The target is the large ribosomal subunit protein uL10m (mRpL10) of Drosophila melanogaster.

Target sequence: RGKINIQRPKAPHYERARVVAVTQPKYPELPKAKSCFKTRAERTQQQQENPYNEIIAREVRNWLDHSRLVAFFHLSSITADDIFRVRVQLHKQNLHLKSYGSKIIEQAVKNTRYEAIVPLFHSNHCIVFSPDPEKTAALLRIVRRVPQMVLLGGIVEETMLSRNQLVAYAQMPGLHAVQAQLVQTLSQAPGHLIQQLQAHQNSFVQVLDVHAKNQMNEETPKST

Starting antibody Fv, numbered sequentially along each chain: VH: QVELVQSGAEVKKPGESLKISCKGSGYSFTDYWIGWVRQAPGKGLEWMGQIYPGDSDTRYSPSFQGQVTISADKSISTAYLQWSSLKASDTAMYYCATSFYYWGEFDYWGQGTLVTVSS VL: DIALTQPASVSGSPGQSITISCTGTSSDVGGYNYVSWYQQHPGKAPKLMIYDVSNRPSGVSNRFSGSKSGNTASLTISGLQAEDEADYYCSSYDTYSTPYVFGGGTKLTVL

Predicted starting complex, target first:
């Protein structure tokens, strides 16, 4: 529990790793087999994606597969010290704060029912994963003092929930509330959920607009 | 139901050591910060520090750093406040408190432990 | 040393509204957005009445409300009742855990 195979990218080295990977062993024993540095001989793969992106995308898929709670946040400008303090507090509650590039998330959810989440990651963002859906209340209470993290929505027990639904879920007491919610969720098939997301484009855009307007300047979330 | 039960009143002399306790029940003791708050007779509340029993992360007020030791024994769901050498100025009511709001908003309090230090 | 200043006492008659102020200095990390209010009856432990400036915990009457303007937070008690007679403390912190400070307290007397 909380034990997850996470391999961090070597972002500053990946361009050089491409050149070096032609002449070097793929990876040391650790991290194992997850690394596929692109070589010059693999030019057709250069048109597709960086091998580090595939490894990190598998990490994201692994988190999604083993997390019964996933929460998506828009992330405004925040100091490294402050986000570290938030991460520590979340980790004490078995809540794992992660950030991934939008391309990596798109690759991770490609050909899955979660492809609909990709538009959430056009701006600066972060994701919180947990095996414990009962920790939704703890998550929301912790981030209430972090105005830089704006809740967009989440996934609970493999069901997509809007911001308001996730907040309502967090207020439900115990096992009885989870059982009632599960019955209601099962009556809403995955295709219906996708239709709801598509039908609520206005609401989705409005939520992002309202919560991001304090710090939304333009399209610089990833670079700066 | 959440409950914090503190050890009984203490009468001590200057220079003596003391360890008072706060036992939590009715909740997951290791999942929440538990703090200590002092109230001298006729005076206001002073935050002394807090501990997260799950990993023993301990934080002290600058006014009390090095003056007391805060600890916890998660196997018996008990937090402690300890002095190695009491002073007459340590005469006060001492409360433990926990926060289900995670950022030090103390919503559950023990009944208090009166410590009297006099010659 | 960060200090929160409260009036030593306030008074009001049953049914009236009263306001207790809590004035601080400039915030550092954590800021004034995290002001809480506690009620303490004589001989009893404090009770949390307001957190995050204006939020009420479950079980706290809606007669208690909180607000903030500039460096001053306010606790307002409407429909004053005899049971409201107590000491009231504001608190704030500027980081996750430290320093956490209490105001000097305000004694509310119901006439």
């Amino acid at each position: 529990r909380g034990k997850i195979n996470i391999q961090r990218p070597k972002a500053p080295h990946y361009e050089r790793a491409r050149v070096v990977a032609v002449t070097q062993p793929k990876y040391p024993e650790l991290p194992k087999a997850k690394s596929c540095f692109k070589t010059r001989a693999e030019r057709t793969q250069q048109q597709q994606e960086n091998p580090y992106n595939e490894i990190i995308a598998r990490e994201v898929r692994n988190w999604l597969d083993h997390s019964r709670l996933v929460a998506f946040f828009h992330l405004s400008s925040i100091t490294a010290d402050d986000i570290f303090r938030v991460r520590v507090q979340l980790h004490k509650q078995n809540l794992h704060l992660k950030s991934y590039g939008s391309k990596i998330i798109e690759q991770a959810v490609k050909n899955t029912r979660y492809e609909a989440i990709v538009p959430l990651f056009h701006s600066n963002h972060c994701i919180v994963f947990s095996p414990d859906p009962e920790k939704t209340a703890a998550l929301l209470r912790i981030v209430r003092r972090v105005p830089q993290m704006v809740l967009l929505g989440g996934i609970v027990e493999e069901t997509m929930l809007s911001r308001n639904q996730l907040v309502a879920y967090a207020q439900m007491p115990g096992l009885h509330a989870v059982q009632a919610q599960l019955v209601q969720t099962l009556s809403q098939a995955p295709g219906h959920l996708i239709q709801q997301l598509q039908a609520h484009q206005n609401s989705f855009v409005q939520v992002l607009d309202v919560h991001a307007k304090n710090q939304m300047n333009e399209e610089t979330p990833k670079s700066t | 139901q959440v409950e914090l039960v503190q050890s009984g009143a203490e009468v001590k002399k200057p220079g003596e050591s003391l360890k008072i306790s706060c036992k939590g029940s009715g909740y997951s003791f290791t999942d929440y910060w538990i703090g200590w708050v002092r109230q001298a007779p006729g005076k206001g509340l002073e935050w002394m520090g807090q501990i997260y029993p799950g990993d023993s992360d301990t934080r002290y007020s600058p006014s009390f750093q090095g003056q007391v030791t805060i600890s916890a024994d998660k196997s018996i769901s008990t937090a402690y406040l300890q002095w190695s050498s009491l002073k007459a100025s340590d005469t006060a009511m001492y409360y433990c408190a926990t926060s289900f709001y995670y950022w030090g908003e103390f919503d559950y309090w023990g009944q208090g432990t009166l410590v009297t230090v006099s010659s | 040393d960060i200090a929160l200043t409260q009036p030593a006492s306030v008074s009001g008659s049953p049914g009236q509204s009263i306001t207790i102020s809590c004035t601080g200095t400039s915030s550092d990390v954590g800021g004034y957005n995290y002001v809480s209010w506690y009620q303490q009856h004589p001989g009893k432990a404090p009770k949390l009445m307001i957190y995050d400036v204006s939020n009420r915990p479950s079980g706290v009457s809606n007669r208690f409300s909180g607000s903030k303007s500039g460096n001053t937070a306010s606790l307002t008690i409407s429909g004053l009742q005899a049971e409201d007679e107590a000491d009231y403390y504001c608190s704030s912190y500027d980081t996750y855990s430290t320093p956490y400070v209490f105001g000097g307290g305000t004694k509310l007397t119901v006439l």

All structures and binding changes here are computed predictions, not measurements.

## Round 1

Light-chain Thr98, in CDR-L3, has no stable target contact. Where does the T98D variant land relative to the starting design?

Result: On par in predicted binding, so the start remains the running best. Asp98 forms a salt bridge with target Arg85, but heavy-chain Arg59 also approaches that arginine, and repulsion may cancel the benefit.

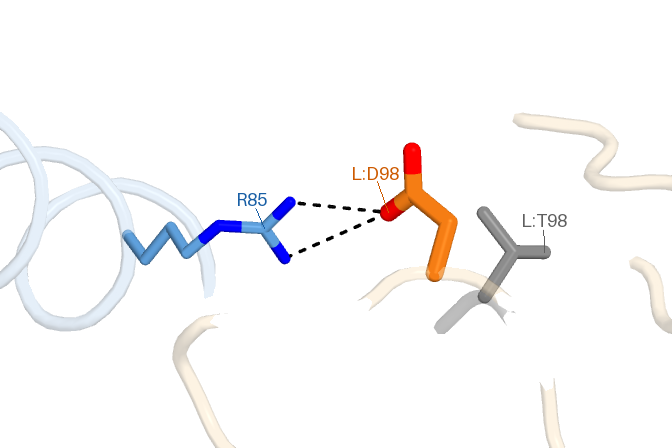
Light-chain T98D with target Arg85, showing the old side chain in gray, the new in orange and the target in blue. These views use one predicted model apiece and draw its polar contacts as dashes; the discussion ignores those that don't recur across predictions.

## Round 2

Heavy-chain Tyr101, in CDR-H3, lies against target Arg141 and Arg144, its backbone hydrogen-bonding to the latter. Heavy-chain Thr30 and Gln50 make no lasting contact. Which way do T30D, Q50I and Y101L together move binding?

Result: Neither way, the model predicts, and none is kept. In a shifted pose, Leu101 meets target Gln89 and Arg145, while hydrogen bonds to target Gln89 and Gln93 disappear, possibly an even trade.

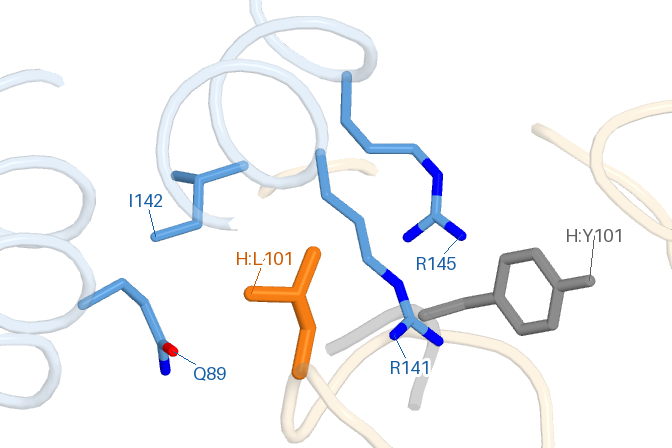
Heavy-chain Y101L with target Gln89, Arg141, Ile142 and Arg145.

## Round 3

Heavy-chain Glu105 forms salt bridges with target Arg144 and Arg145, while light-chain Tyr100 has no regular target partner. Would E105D with Y100F help or hurt?

Result: The pair hurts predicted binding and is dropped. Asp105 keeps only the Arg145 bridge. Aspartate may be too short to reach both arginines, though Y100F could also contribute.

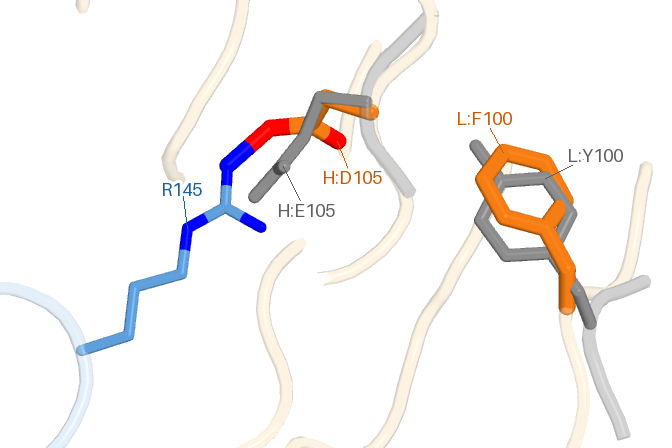
Heavy-chain E105D and light-chain Y100F with target Arg145.

## Round 4

Neither heavy-chain Ser56, in CDR-H2, nor light-chain Thr95, in CDR-L3, consistently touches the target. Is S56Y with T95S helpful, harmful or neutral?

Result: Very harmful in the prediction, and not kept. The model finds no reliable pose, so contacts cannot explain the loss.

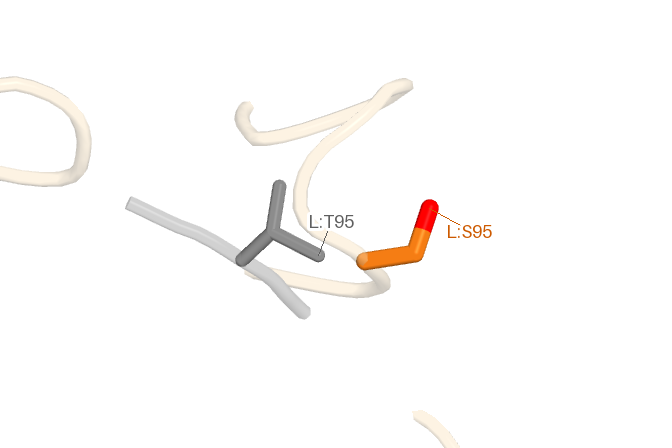
The site of light-chain T95S.

## Round 5

Heavy-chain Gly104, in CDR-H3, likewise lacks a stable contact. Does G104S, paired with light-chain T95S, improve affinity?

Result: No, predicted affinity drops sharply, and the running best stands. The pose is again uncertain. The loop may need a backbone shape that favors glycine, but this pairing does not isolate G104S.

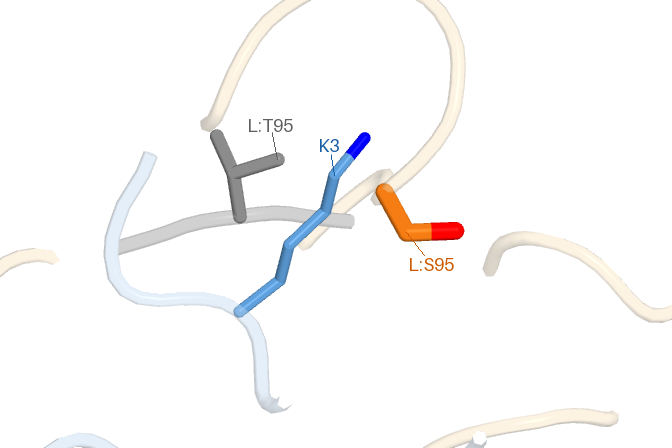
Light-chain T95S with target Lys3.

## Round 6

Heavy-chain Y101L removes the ring lying against target Arg141 and Arg144, and light-chain T95S trims a residue with no settled contact. Is binding tighter, looser or the same?

Result: Tighter, as modelled, and this becomes the running best. Leu101 retains the backbone hydrogen bond to target Arg144, and Ser95 grazes target Arg145. These contacts do not explain the gain, and neither substitution can take sole credit. T95S is tolerated here, which casts suspicion on its partners in rounds 4 and 5.

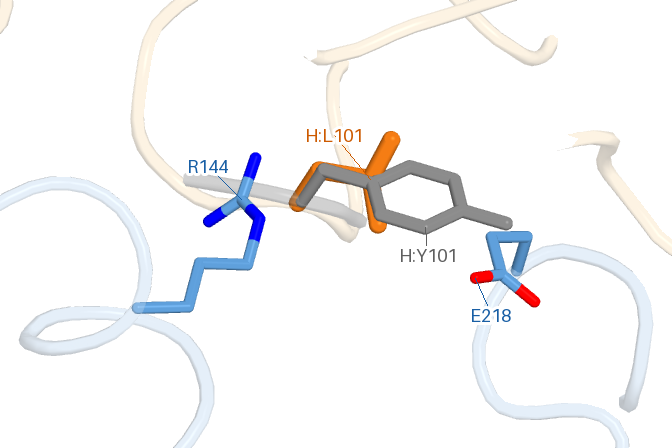
Heavy-chain Y101L with target Arg144 and Glu218.

## Round 7

In heavy-chain CDR-H3, Ser99 has no persistent contact, and the Leu101 backbone bonds to target Arg144. Where does S99G with L101Y land relative to the running best?

Result: Far below it in predicted binding, and both are discarded. No dependable pose emerges. Glycine may loosen the loop, the loss of leucine may matter, or both.

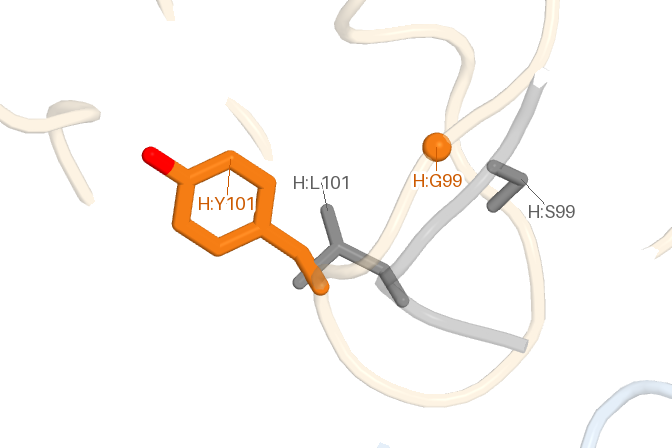
The sites of heavy-chain L101Y and S99G.

## Round 8

Light-chain Asp94, in CDR-L3, only brushes target Arg85 and Arg145. In which direction, if any, does D94T move binding?

Result: Steeply downward in the prediction, so Asp94 stays. The variant cannot be placed with confidence. In this particular design, a negative charge near those arginines may help hold the pose.

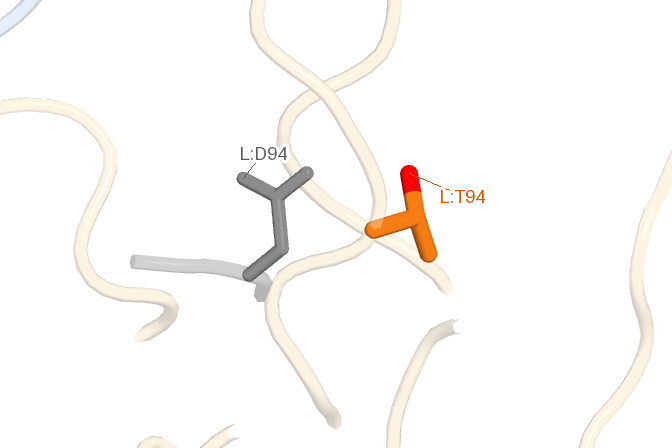
The site of light-chain D94T.

## Round 9

Heavy-chain Leu101 holds target Arg144 through a backbone hydrogen bond. Would L101M help or hurt the interaction?

Result: It hurts computed binding badly, and leucine remains. The pose is unresolved. Methionine offers the same backbone, so leucine's shorter, branched side chain probably supports the loop better.

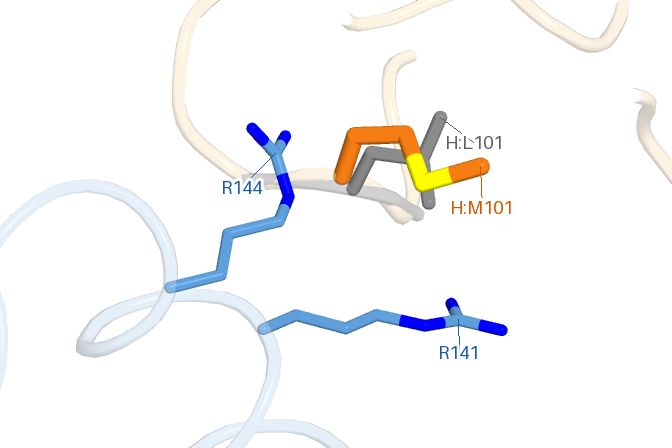
Heavy-chain L101M with target Arg141 and Arg144.

## Round 10

Light-chain Ser36, in CDR-L1, has no stable contact, while light-chain Asp94 skims target Arg85 and Arg145. Is S36H with D94A helpful, harmful or neutral?

Result: Probably harmful to predicted binding, and neither is kept. The antibody adopts a different pose, with no lasting contact from either new residue. Lost charge or histidine's bulk could be responsible.

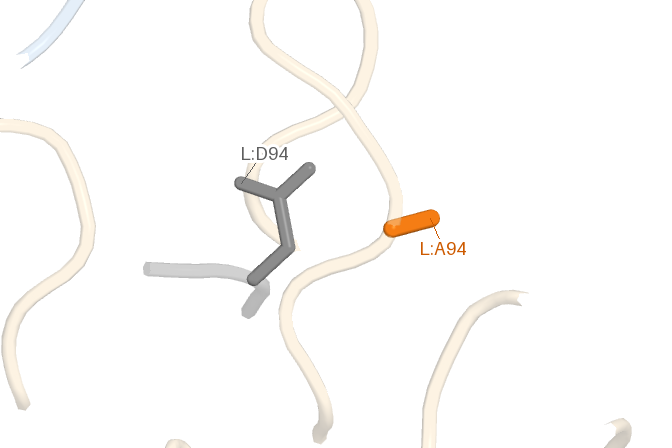
The site of light-chain D94A.

## Round 11

Heavy-chain T30D, Q50I and T98R alter CDR-H1, H2 and H3 respectively, and light-chain V29I alters CDR-L1. None of the old residues reliably touches the target. Does the combination improve affinity?

Result: Yes, predicted affinity improves greatly, giving a new running best. The pose changes, yet none of the new residues makes a stable target contact, so they may act by reshaping the loops or their support. T30D and Q50I were part of a neutral set in round 2, which hints at a role for T98R or V29I, but the background differs and no substitution is isolated.

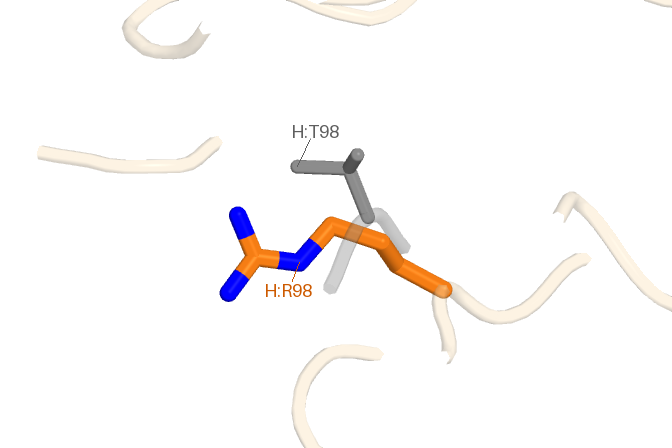
The site of heavy-chain T98R.

## Round 12

Heavy-chain D30T comes with light-chain S36N, D94T and T98D. In the current pose, all four old residues lack regular target partners. Is binding tighter, looser or the same?

Result: Slightly tighter, as computed, and all four enter the running best. None gains a lasting contact, but the pose shifts. Heavy-chain Trp103 now rests on target Val86 and Val146, and heavy-chain Tyr102 trades packing against target Arg85 for a backbone hydrogen bond to target Gln89. Better burial of the tryptophan may explain the gain. D94T, so costly in round 8, is tolerated here, perhaps because Asp94 had already left the arginines.

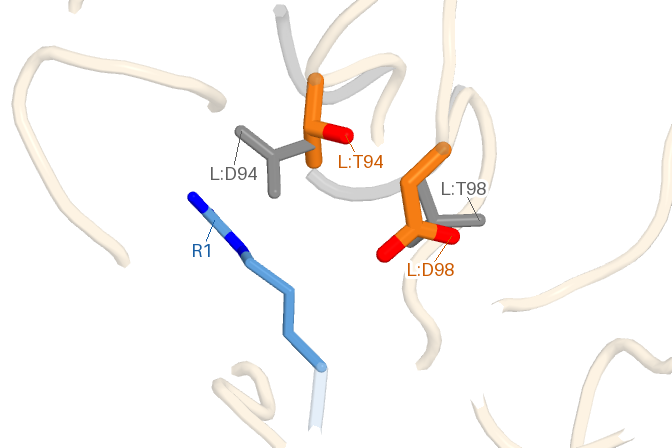
Light-chain T98D and D94T with target Arg1.

## Round 13

Heavy-chain Thr30 and light-chain Asn36 make no persistent contact. Where does reversing both, with T30D and N36S, land relative to the running best?

Result: On par in the prediction, so the running best is unchanged. Neither new residue engages the target, though light-chain Tyr96 picks up target Tyr27. This suggests that the small gain in round 12 owes more to light-chain D94T, T98D or both.

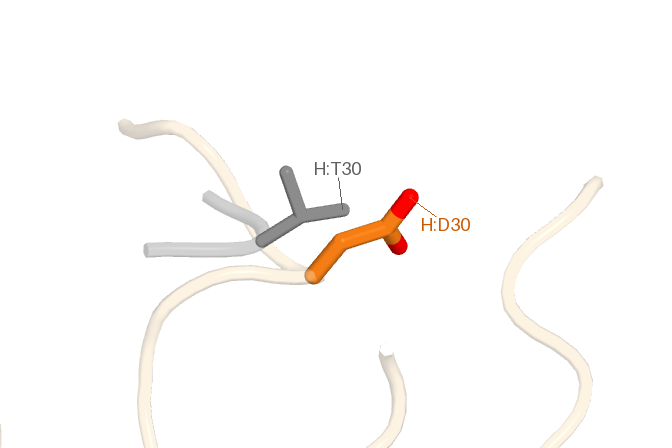
The site of heavy-chain T30D.

## Round 14

Light-chain Ser97, in CDR-L3, has no settled target contact. Which way does S97E move binding?

Result: There is no clear predicted change, and serine stays. Glu97 finds no stable partner. As the pose shifts, light-chain Gly31, Tyr32 and Asn33 hydrogen-bond to the backbone of the target's C-terminal tail, which may be too mobile to add much.

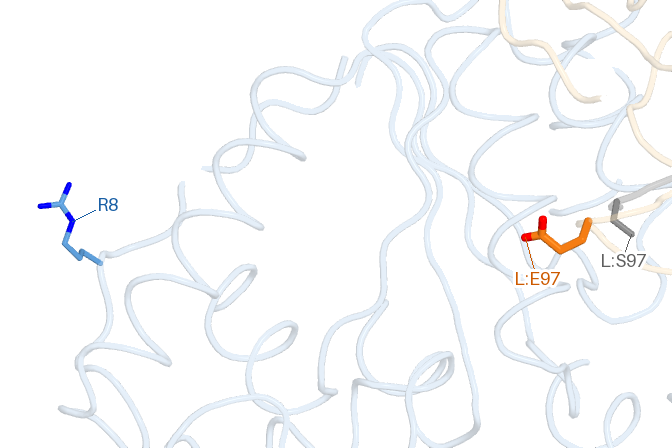
Light-chain S97E with target Arg8.

## What the target wants

The best design comes from round 12, with a confidently modelled interface and far better predicted binding than the start. It carries heavy-chain Q50I, T98R and Y101L, and light-chain V29I, S36N, D94T, T95S and T98D.

Final sequence: VH: QVELVQSGAEVKKPGESLKISCKGSGYSFTDYWIGWVRQAPGKGLEWMGIIYPGDSDTRYSPSFQGQVTISADKSISTAYLQWSSLKASDTAMYYCARSFLYWGEFDYWGQGTLVTVSS VL: DIALTQPASVSGSPGQSITISCTGTSSDIGGYNYVNWYQQHPGKAPKLMIYDVSNRPSGVSNRFSGSKSGNTASLTISGLQAEDEADYYCSSYTSYSDPYVFGGGTKLTVL

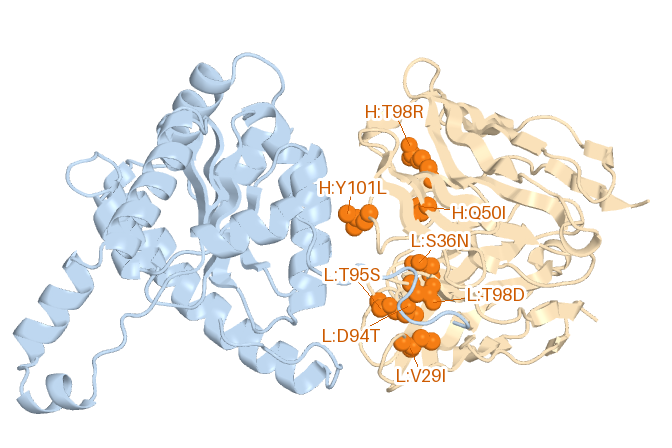
The final complex, with the target pale blue, the binder pale orange and side chains that differ from the start as orange spheres.

The predictions favor a hydrophobic CDR-H3 against the target's helices. Heavy-chain Phe100, Leu101 and Trp103 gather around target Ile142, with the tryptophan also covering target Val86 and Val146. Target Gln89 takes hydrogen bonds from heavy-chain Trp33 and the CDR-H3 backbone, and target Gln93 from heavy-chain Tyr52.

Around this core, they favor acids that meet basic residues: heavy-chain Asp55 and Asp57 for target Lys92, and heavy-chain Glu105 and light-chain Asp52 for target Arg145. Light-chain tyrosines 32, 93 and 96 cover the patch formed by target Asp82, Phe84 and Arg85.

The predictions argue against methionine at heavy-chain 101 and, from paired substitutions only, against heavy-chain Tyr56, Gly99, Ser104 and Asp105. Adding an acid to CDR-L3 does little on its own. The largest predicted gain comes from residues without stable target contacts, so supporting positions deserve attention, and a substitution that fails in one pose may be worth retesting in another.